Side-chain edits to a minibinder against a Polynucleobacter L,D-transpeptidase

The starting design is a helical minibinder of 85 residues, modelled against an L,D-transpeptidase from Polynucleobacter, or possibly a single domain of that enzyme. Every structure described here is a prediction, and every effect on binding comes from calculation rather than experiment.

Target sequence: MALASITSAAHYLDNHIDLSRDARNLAAWVIDSANNQDLPFIIIDKKEAKVFIFRPNGTFLASSPALIGRKIGDDITPGVGQKRLAEISIEERTTPAGRYLAGLGTSIDKSELVWIDYESGVSIHPVTTSNPSERRLERLASSRISDRRITYGCVNVSNRFYKEAIHPTFENSSAIVYILPEVHSIKTVFGAEADSFSHHE

Starting binder sequence: SLFELIEKVIDELLFEYLKKQPKMPPNEFILLQLADIIMDYLGDNYPPEDFKDEDELREILNEIIDDIVEEHKESIEEIYKKMKK

Structure prediction before any mutation:
Amino acid sequence: MALASITSAAHYLDNHIDLSRDARNLAAWVIDSANNQDLPFIIIDKKEAKVFIFRPNGTFLASSPALIGRKIGDDITPGVGQKRLAEISIEERTTPAGRYLAGLGTSIDKSELVWIDYESGVSIHPVTTSNPSERRLERLASSRISDRRITYGCVNVSNRFYKEAIHPTFENSSAIVYILPEVHSIKTVFGAEADSFSHHE
Amino acid sequence: SLFELIEKVIDELLFEYLKKQPKMPPNEFILLQLADIIMDYLGDNYPPEDFKDEDELREILNEIIDDIVEEHKESIEEIYKKMKK
Repeated sequence: MALASITSAAHYLDNHIDLSRDARNLAAWVIDSANNQDLPFIIIDKKEAKVFIFRPNGTFLASSPALIGRKIGDDITPGVGQKRLAEISIEERTTPAGRYLAGLGTSIDKSELVWIDYESGVSIHPVTTSNPSERRLERLASSRISDRRITYGCVNVSNRFYKEAIHPTFENSSAIVYILPEVHSIKTVFGAEADSFSHHE
Repeated sequence: SLFELIEKVIDELLFEYLKKQPKMPPNEFILLQLADIIMDYLGDNYPPEDFKDEDELREILNEIIDDIVEEHKESIEEIYKKMKK
């Protein structure tokens, strides 16, 4: 019986971090199945607007509030990249759910960021303050989850969290990023085994 | 507000500029990043009182967009190559 391995991951997570049910079940499945392939992994929980970082062995490293896409949704709209920013509707400003191999890279100004998916243009980067009317620093500090929905789809974290947790995670490694769905099911995005893990056997 | 006007004019002028470039078609990520760079440049180099007139703002932006895009041209083209994979 594999009770110890399944029980151990779920027991560890329940005793060490405050995860949503979906994030906890996904993390337990990742650890038990080694889906992260011995890489660090990150869970982005869109319902909570939070980022969670785990070491390759599944131990918790750090977490932070995050800014995410303004619209609740799990899919990239085809053709959105070909529009003026003013023509991108709110419905098209989503952070896409999925499993991504992410890595350190640079933006056009050579500043560092983490590329989640080049094709869709999704990244993790320090919060931007170029537009003060968006109040991104205030939003990031807010306890209201809905206040943290502002981006076109990228994931923003505080400069401190980026420097102290994100950068060190990627400095000498890629990582697997799991963006949890908020509309689709876990089964649709990650498969049946991830969906049923908490009630296994 | 002044920032809303600046954003609107940047979006318009930058999109039209990129449409004319052979290797830099408009793209959401590129537009967002260039707009942020231009906003920071304006904040660093022009006091807010210089932007109370939309025509003056357009004049300033027409002078600097070419320089800013050209400064970052190689990086932009490199990112586009990665996006097409």

The binder meets the target with its first, second and fourth helices. On helix 1, F3 and E7 lie against target P132 and N131, while D11 and F15 sit beside the target stretch from K83 to A86, where D11 forms a salt bridge with R84. Helix 2 runs across the site: E28 meets target G81, L31 and L32 cover target L85, and D36, M39 and D40 gather around target S130. The loop residue I108 of the target is enclosed between helix 2 and helix 4, by binder I30, Q33, L34, I37, S75, I76 and I79. Further along helix 4, the binder reaches target W115 and Y118.

Each trial edits the running best, initially the starting design, and is compared with it. Edited positions always belong to the binder.

Trial 1. The edit is E to D at position 4, on helix 1, where the glutamate makes no lasting contact with the target. The variant ranks higher and becomes the running best. D4 hydrogen-bonds to target N131 and S133, although binder H72 loses its hydrogen bond to the backbone of target I108. Aspartate carries the same charge on a shorter, less flexible side chain, which probably holds the carboxylate where these polar residues can reach it.

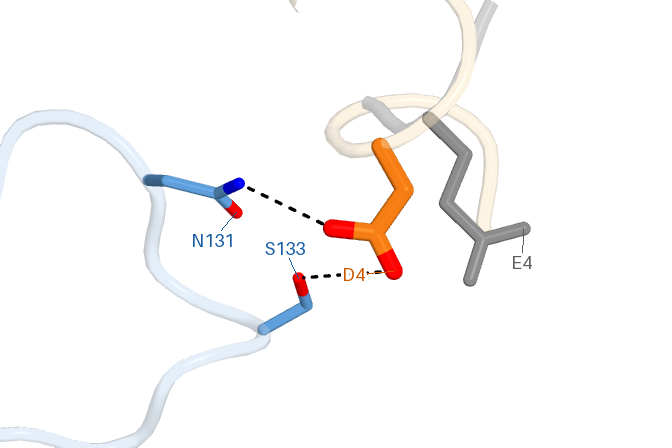
E to D at position 4 is shown beside target N131 and S133, with the old side chain gray, the new one orange and target residues blue. These views use one predicted model apiece and draw its polar contacts as dashes; a bond that most other predictions lack is treated as absent in the text.

Trial 2. On helix 2, the edit is L to Q at position 31, whose leucine rests on target L85. Predicted binding is reduced, and the edit is dropped. Q31 still touches L85, but the binder shifts: its P26 and N27 pick up contacts with target G81, W115 and G121, while D4 and E7 lose their hydrogen bonds to the target. A polar amide is probably a poorer partner for a leucine, and the shift may add to the cost.

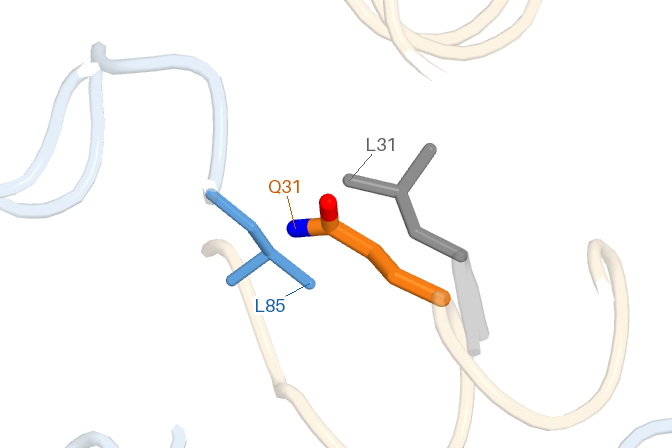
L to Q at position 31 is shown with target L85.

Trial 3. The edits are E to K at position 7, L to Y at position 32 and H to N at position 72. E7 hydrogen-bonds to target N131 and lies near the like charge of target E134; L32 lies against target L85 and Y152; H72 touches target I108 and D109. Together the edits rank far lower, and none is kept. The variant has no reliably predicted placement, so new contacts cannot be read. Tyrosine may crowd the space that leucine fills, offsetting any relief of repulsion at position 7, but the effects cannot be separated.

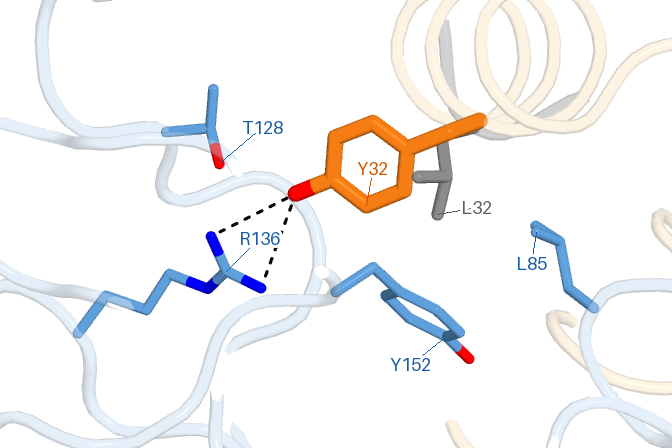
L to Y at position 32 is shown among target L85, T128, R136 and Y152.

Trial 4. The edit is F to R at position 15, on helix 1, where the phenyl ring lies against target K83 and R84. This is predicted to weaken binding greatly, and F15 stays. No trustworthy arrangement of the complex emerges. Lysine and arginine have long hydrocarbon stems on which a ring can rest, so the edit plausibly removes that packing while bringing a positive charge to an already positive patch.

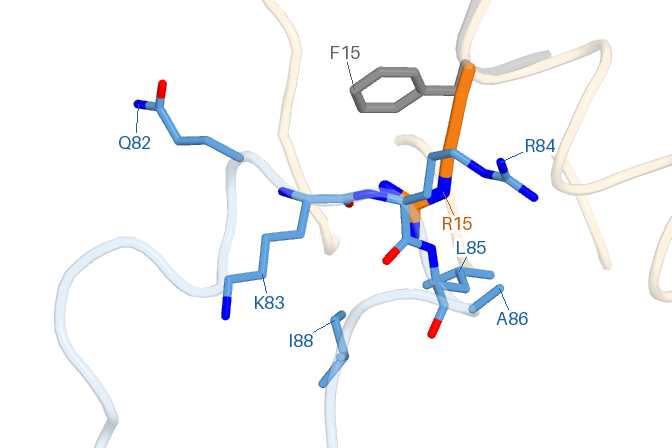
F to R at position 15 is shown near target K83, R84 and their neighbours.

Trial 5. The edit is M to D at position 39, a helix 2 residue in contact with target S130 and N131. The design ranks much lower and is set aside. Its position on the target is too uncertain to assign contacts. Although both target residues are polar, methionine may serve as a flexible, neutral cover for them. Aspartate is shorter and adds charge close to binder D36 and D40.

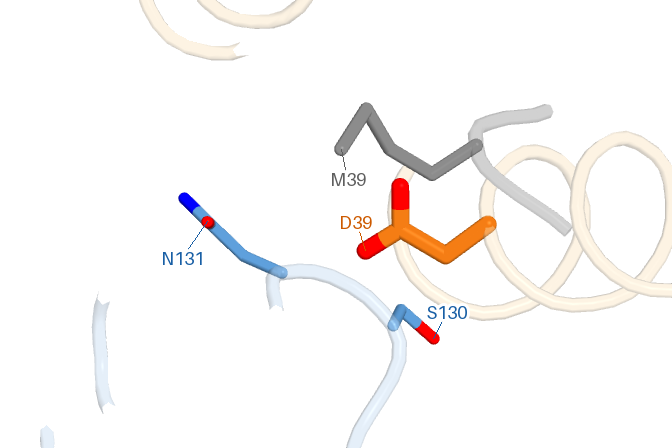
M to D at position 39 is shown with target S130 and N131.

Trial 6. Near the start of helix 1, the edit is F to E at position 3, whose ring sits on target P132. The variant ranks lower, so phenylalanine is retained. E3 still touches P132, and elsewhere binder F29 gains contact with target G121 and H72 regains its backbone hydrogen bond to target I108. These gains do not explain the decline. Aromatic rings stack well on proline, and a carboxylate is likely a poor substitute.

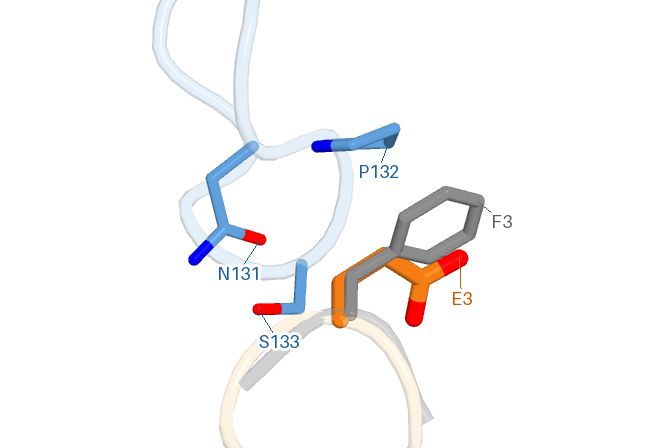
F to E at position 3 is shown with target N131, P132 and S133.

Trial 7. The edit is F to E at position 15, replacing the ring on target K83 and R84 with an acid. Predicted binding is sharply reduced, and the running best stands. The binder cannot be placed with confidence, even though glutamate complements the charge of this patch. Since both signs of charge fare badly, loss of the ring is a likelier common cause than electrostatics.

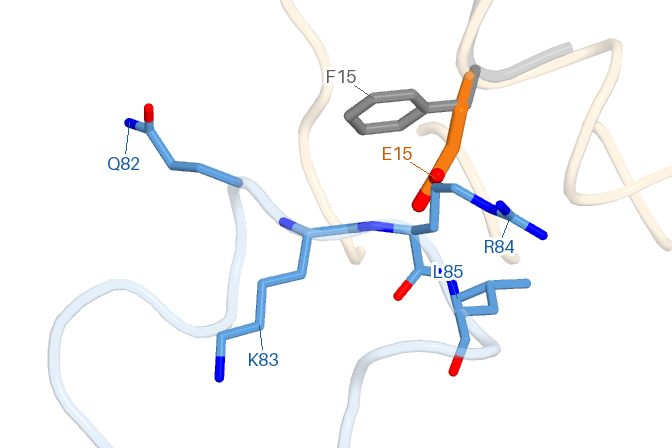
F to E at position 15 is shown with target Q82, K83, R84 and L85.

Trial 8. The edit is D to W at position 11, on helix 1. The aspartate touches target R84 and L85 and accepts hydrogen bonds from the backbone of L85 and A86. The result ranks far lower, and D11 is kept. The prediction offers no dependable complex. A small carboxylate suits exposed backbone NH groups at the start of a target helix; tryptophan cannot accept those bonds and is probably too bulky as well.

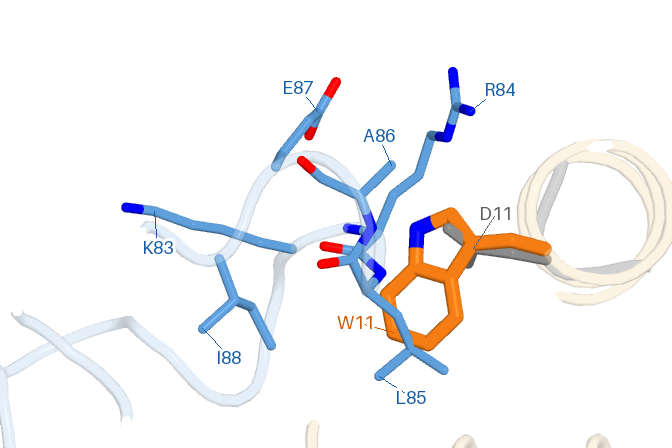
D to W at position 11 is shown beside target residues K83 to I88.

Trial 9. The edits are F to V at position 3, L to Q at position 32 and D to P at position 36. F3 covers target P132, L32 contacts target L85 and Y152, and D36 meets target S130, with a backbone hydrogen bond. The combination is predicted to weaken binding severely and is discarded. Where the variant sits is unresolved. Valine offers less surface, glutamine brings polarity to a hydrophobic contact, and proline tends to disrupt a helix; any of these could contribute.

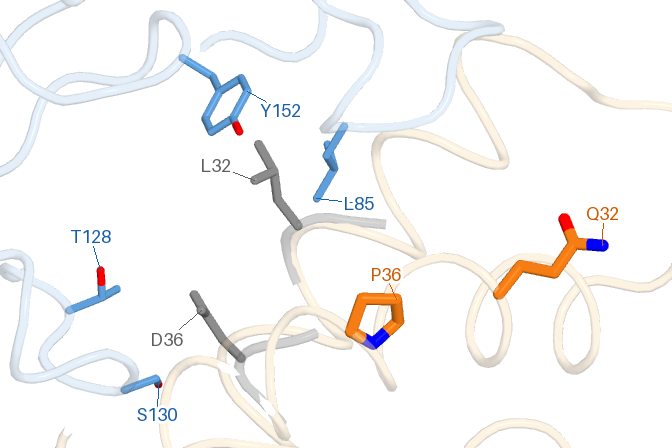
D to P at position 36 and L to Q at position 32 are shown with target L85, T128, S130 and Y152.

Trial 10. The edit is D to Y at position 4, where the aspartate hydrogen-bonds to target N131 and S133. Predicted binding is reduced, and D4 remains. Y4 finds no stable partner on the target. Binder I30 also loses contact with target I108, and S75 loses a hydrogen bond to the backbone of target S107. As neither glutamate nor tyrosine engages the target here, the position appears to need a short hydrogen-bond acceptor.

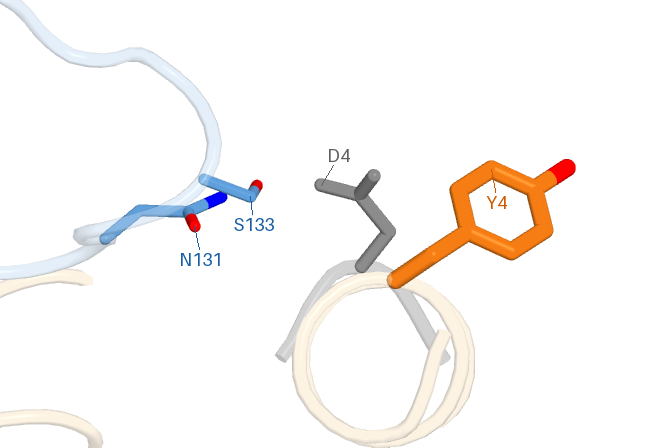
D to Y at position 4 is shown with target N131 and S133.

Trial 11. The edit is E to S at position 28, at the start of helix 2. The glutamate lies against target I88 and Y152, and its backbone hydrogen-bonds to that of target G81. The variant ranks far higher and takes over as the running best. S28 keeps the backbone bond and settles against G81 itself. Binder F29 exchanges target L113 for G121, and Q33 loses its hydrogen bond to target S107. A small side chain may allow a closer approach to the glycine while sparing a charge from burial near hydrophobic residues, though the contacts alone hardly explain so large a gain.

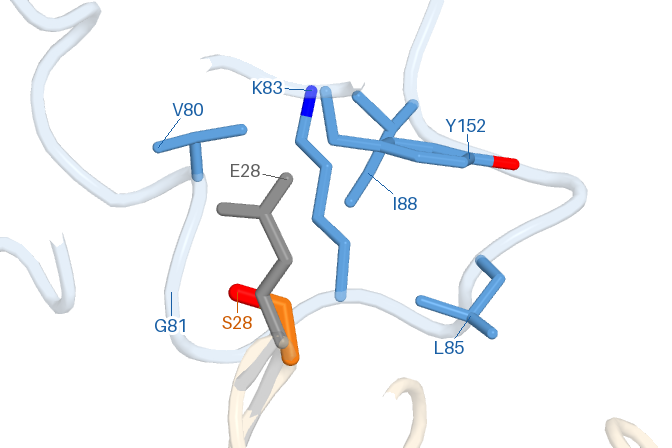
E to S at position 28 is shown with target V80, G81, I88 and Y152.

Trial 12. The edit is F to L at position 15, where the ring now rests on target R84. This design ranks much lower and is not carried forward. L15 still touches R84, and binder E7 and S28 gain contacts with target N131 and V80, but binder M83 loses target W115 and Y118. Hydrophobicity alone seems insufficient. Taken with arginine and glutamate, leucine suggests that the broad, flat face of phenylalanine is what matters.

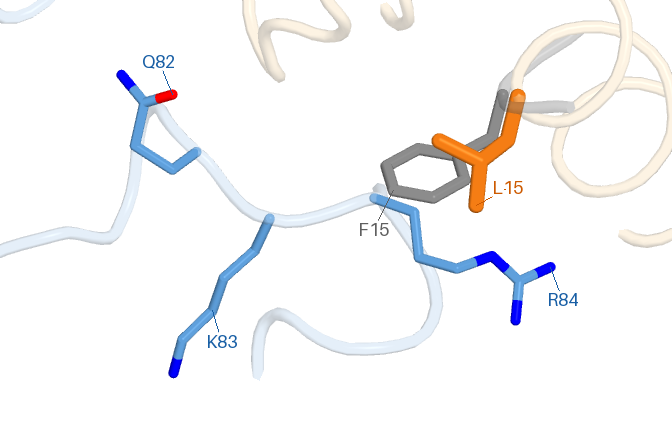
F to L at position 15 is shown with target Q82, K83 and R84.

Trial 13. The edit is I to M at position 30, one of the helix 2 residues around target I108. Predicted binding is essentially unchanged, and the running best keeps its isoleucine. M30 makes the same contact, while binder Q33 and H72 recover hydrogen bonds to target S107 and the I108 backbone without evident benefit. Either hydrophobic shape appears adequate here.

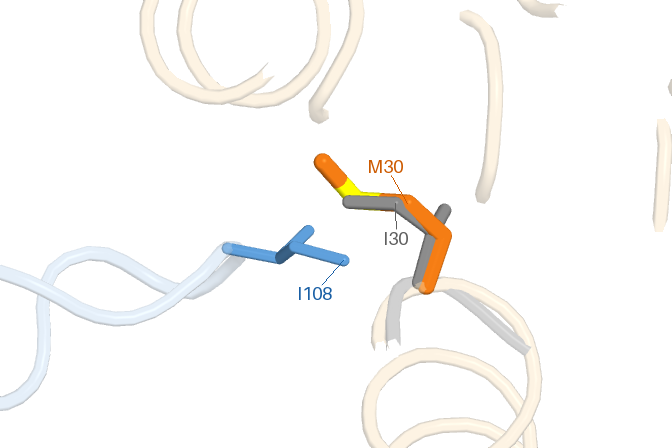
I to M at position 30 is shown against target I108.

Trial 14. The edits are L to R at position 32, D to L at position 36 and M to N at position 83. Binder L32 touches target L85 and Y152, D36 adjoins target S130, and M83, on helix 4, lies against target W115 and Y118. Predicted binding is greatly reduced, and all the edits are rejected. No credible placement is found. Each edit swaps polar for hydrophobic character or the reverse, and none can be singled out. Every variant replacing L32 has ranked far lower, but always with other edits alongside.

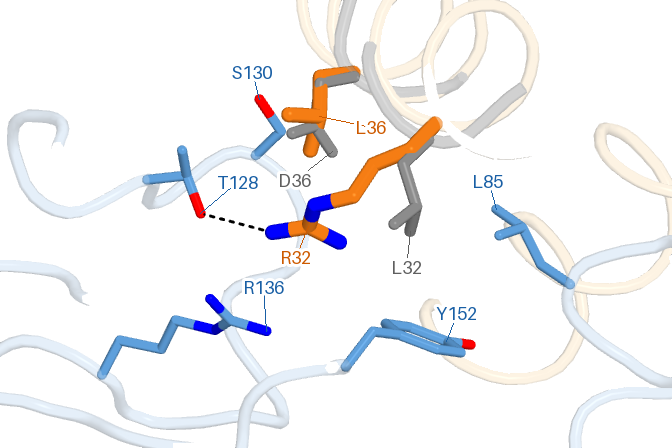
L to R at position 32 and D to L at position 36 are shown with target L85, T128, S130, R136 and Y152.

Trial 15. The edit is K to H at position 82, where the binder's lysine leans on target Y118. The variant ranks about level with the running best and is not adopted. H82 retains the contact. Binder D36 gains a hydrogen bond to target S130 as D40 loses its own, F29 reaches target C154, and S75 gives up its bonds to the target backbone. The tyrosine seems to accept either a lysine stem or an imidazole ring.

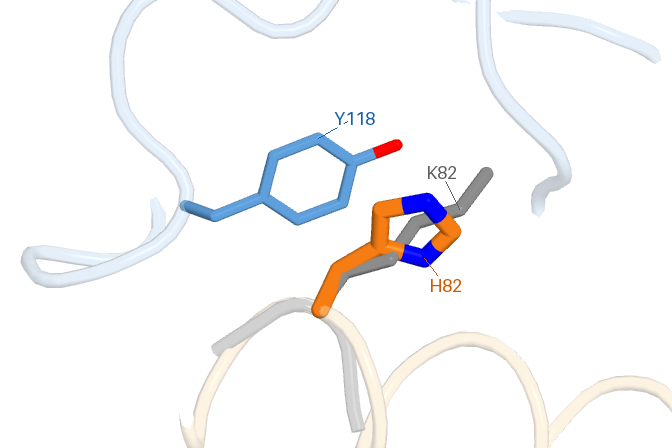
K to H at position 82 is shown with target Y118.

Trial 16. The edits are K to E at position 8, G to Q at position 43 and I to M at position 79. K8 only grazes target R84, G43 has no persistent target contact, and I79 lies against target S107, I108 and W115. The set is predicted to strengthen binding, and the variant becomes the running best. E8 remains marginal to R84, Q43 hydrogen-bonds to the backbone of target S130 and touches P132, and M79 extends its packing to target Y118. Binder F29 moves from target W115 towards G81 and S120. Longer reach at positions 43 and 79, or a more suitable charge at position 8, could each help, but no variant isolates them.

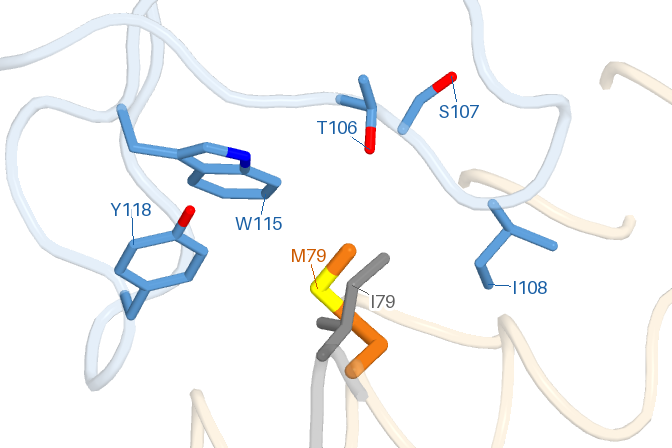
I to M at position 79 is shown with target T106, S107, I108, W115 and Y118.

Trial 17. The edit is M to Y at position 39, where methionine now contacts target S130. The design ranks lower, and M39 is retained. Y39 touches both S130 and N131, but binder H72 loses its hydrogen bond to target I108 and its contact with D109. The rigid ring may slightly displace the binder. Together with the aspartate result, this suggests that a flexible, nonpolar side chain fits best among those tried.

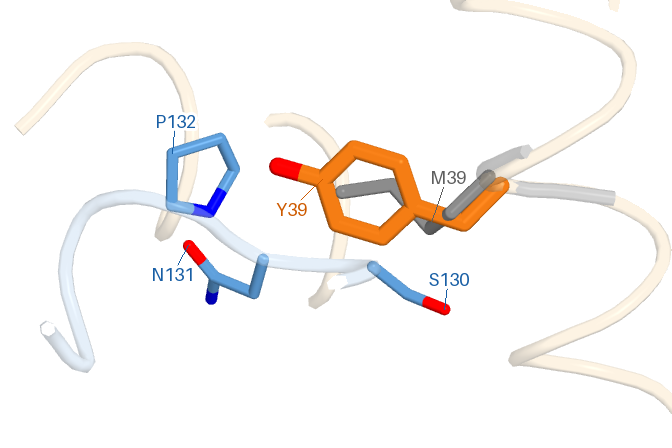
M to Y at position 39 is shown with target S130, N131 and P132.

The best design overall comes from trial 16. It ranks far higher than the start, has a confidently predicted interface, and carries D4, E8, S28, Q43 and M79.

Final binder sequence: SLFDLIEEVIDELLFEYLKKQPKMPPNSFILLQLADIIMDYLQDNYPPEDFKDEDELREILNEIIDDIVEEHKESIEEMYKKMKK

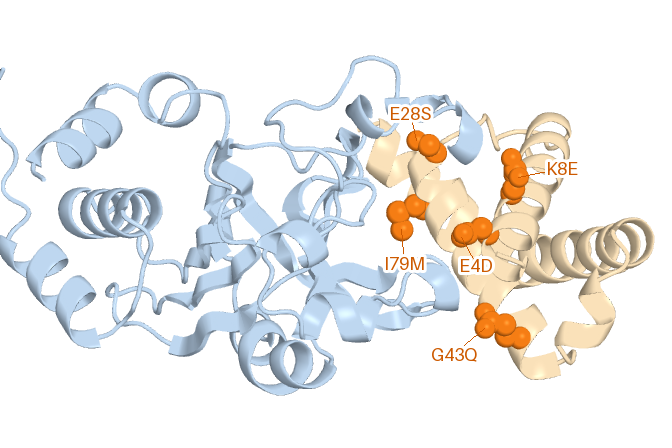
The final complex shows the target in pale blue and the binder in pale orange, with side chains that differ from the start as orange spheres.

On helix 1, the predictions favor an aromatic ring at position 3 against target P132, aspartate at position 4 for target N131 and S133, aspartate at position 11 for target R84 and the L85 and A86 backbone, and phenylalanine at position 15 against target R84. On helix 2, they favor a small residue at position 28 beside target G81, leucine at position 31 on target L85, and methionine at position 39 by target S130. Support for L32, D36, E8, Q43 and M79 comes only from combined edits. Hydrophobic side chains from helices 2 and 4 surround target I108 in the final model, with some freedom of shape at position 30, and position 82 tolerates lysine or histidine beside target Y118. The predictions disfavor charged or polar replacements at positions 3, 31 and 39, bulky rings at positions 4, 11 and 39, and loss of the ring at position 15, even for an apparently complementary charge.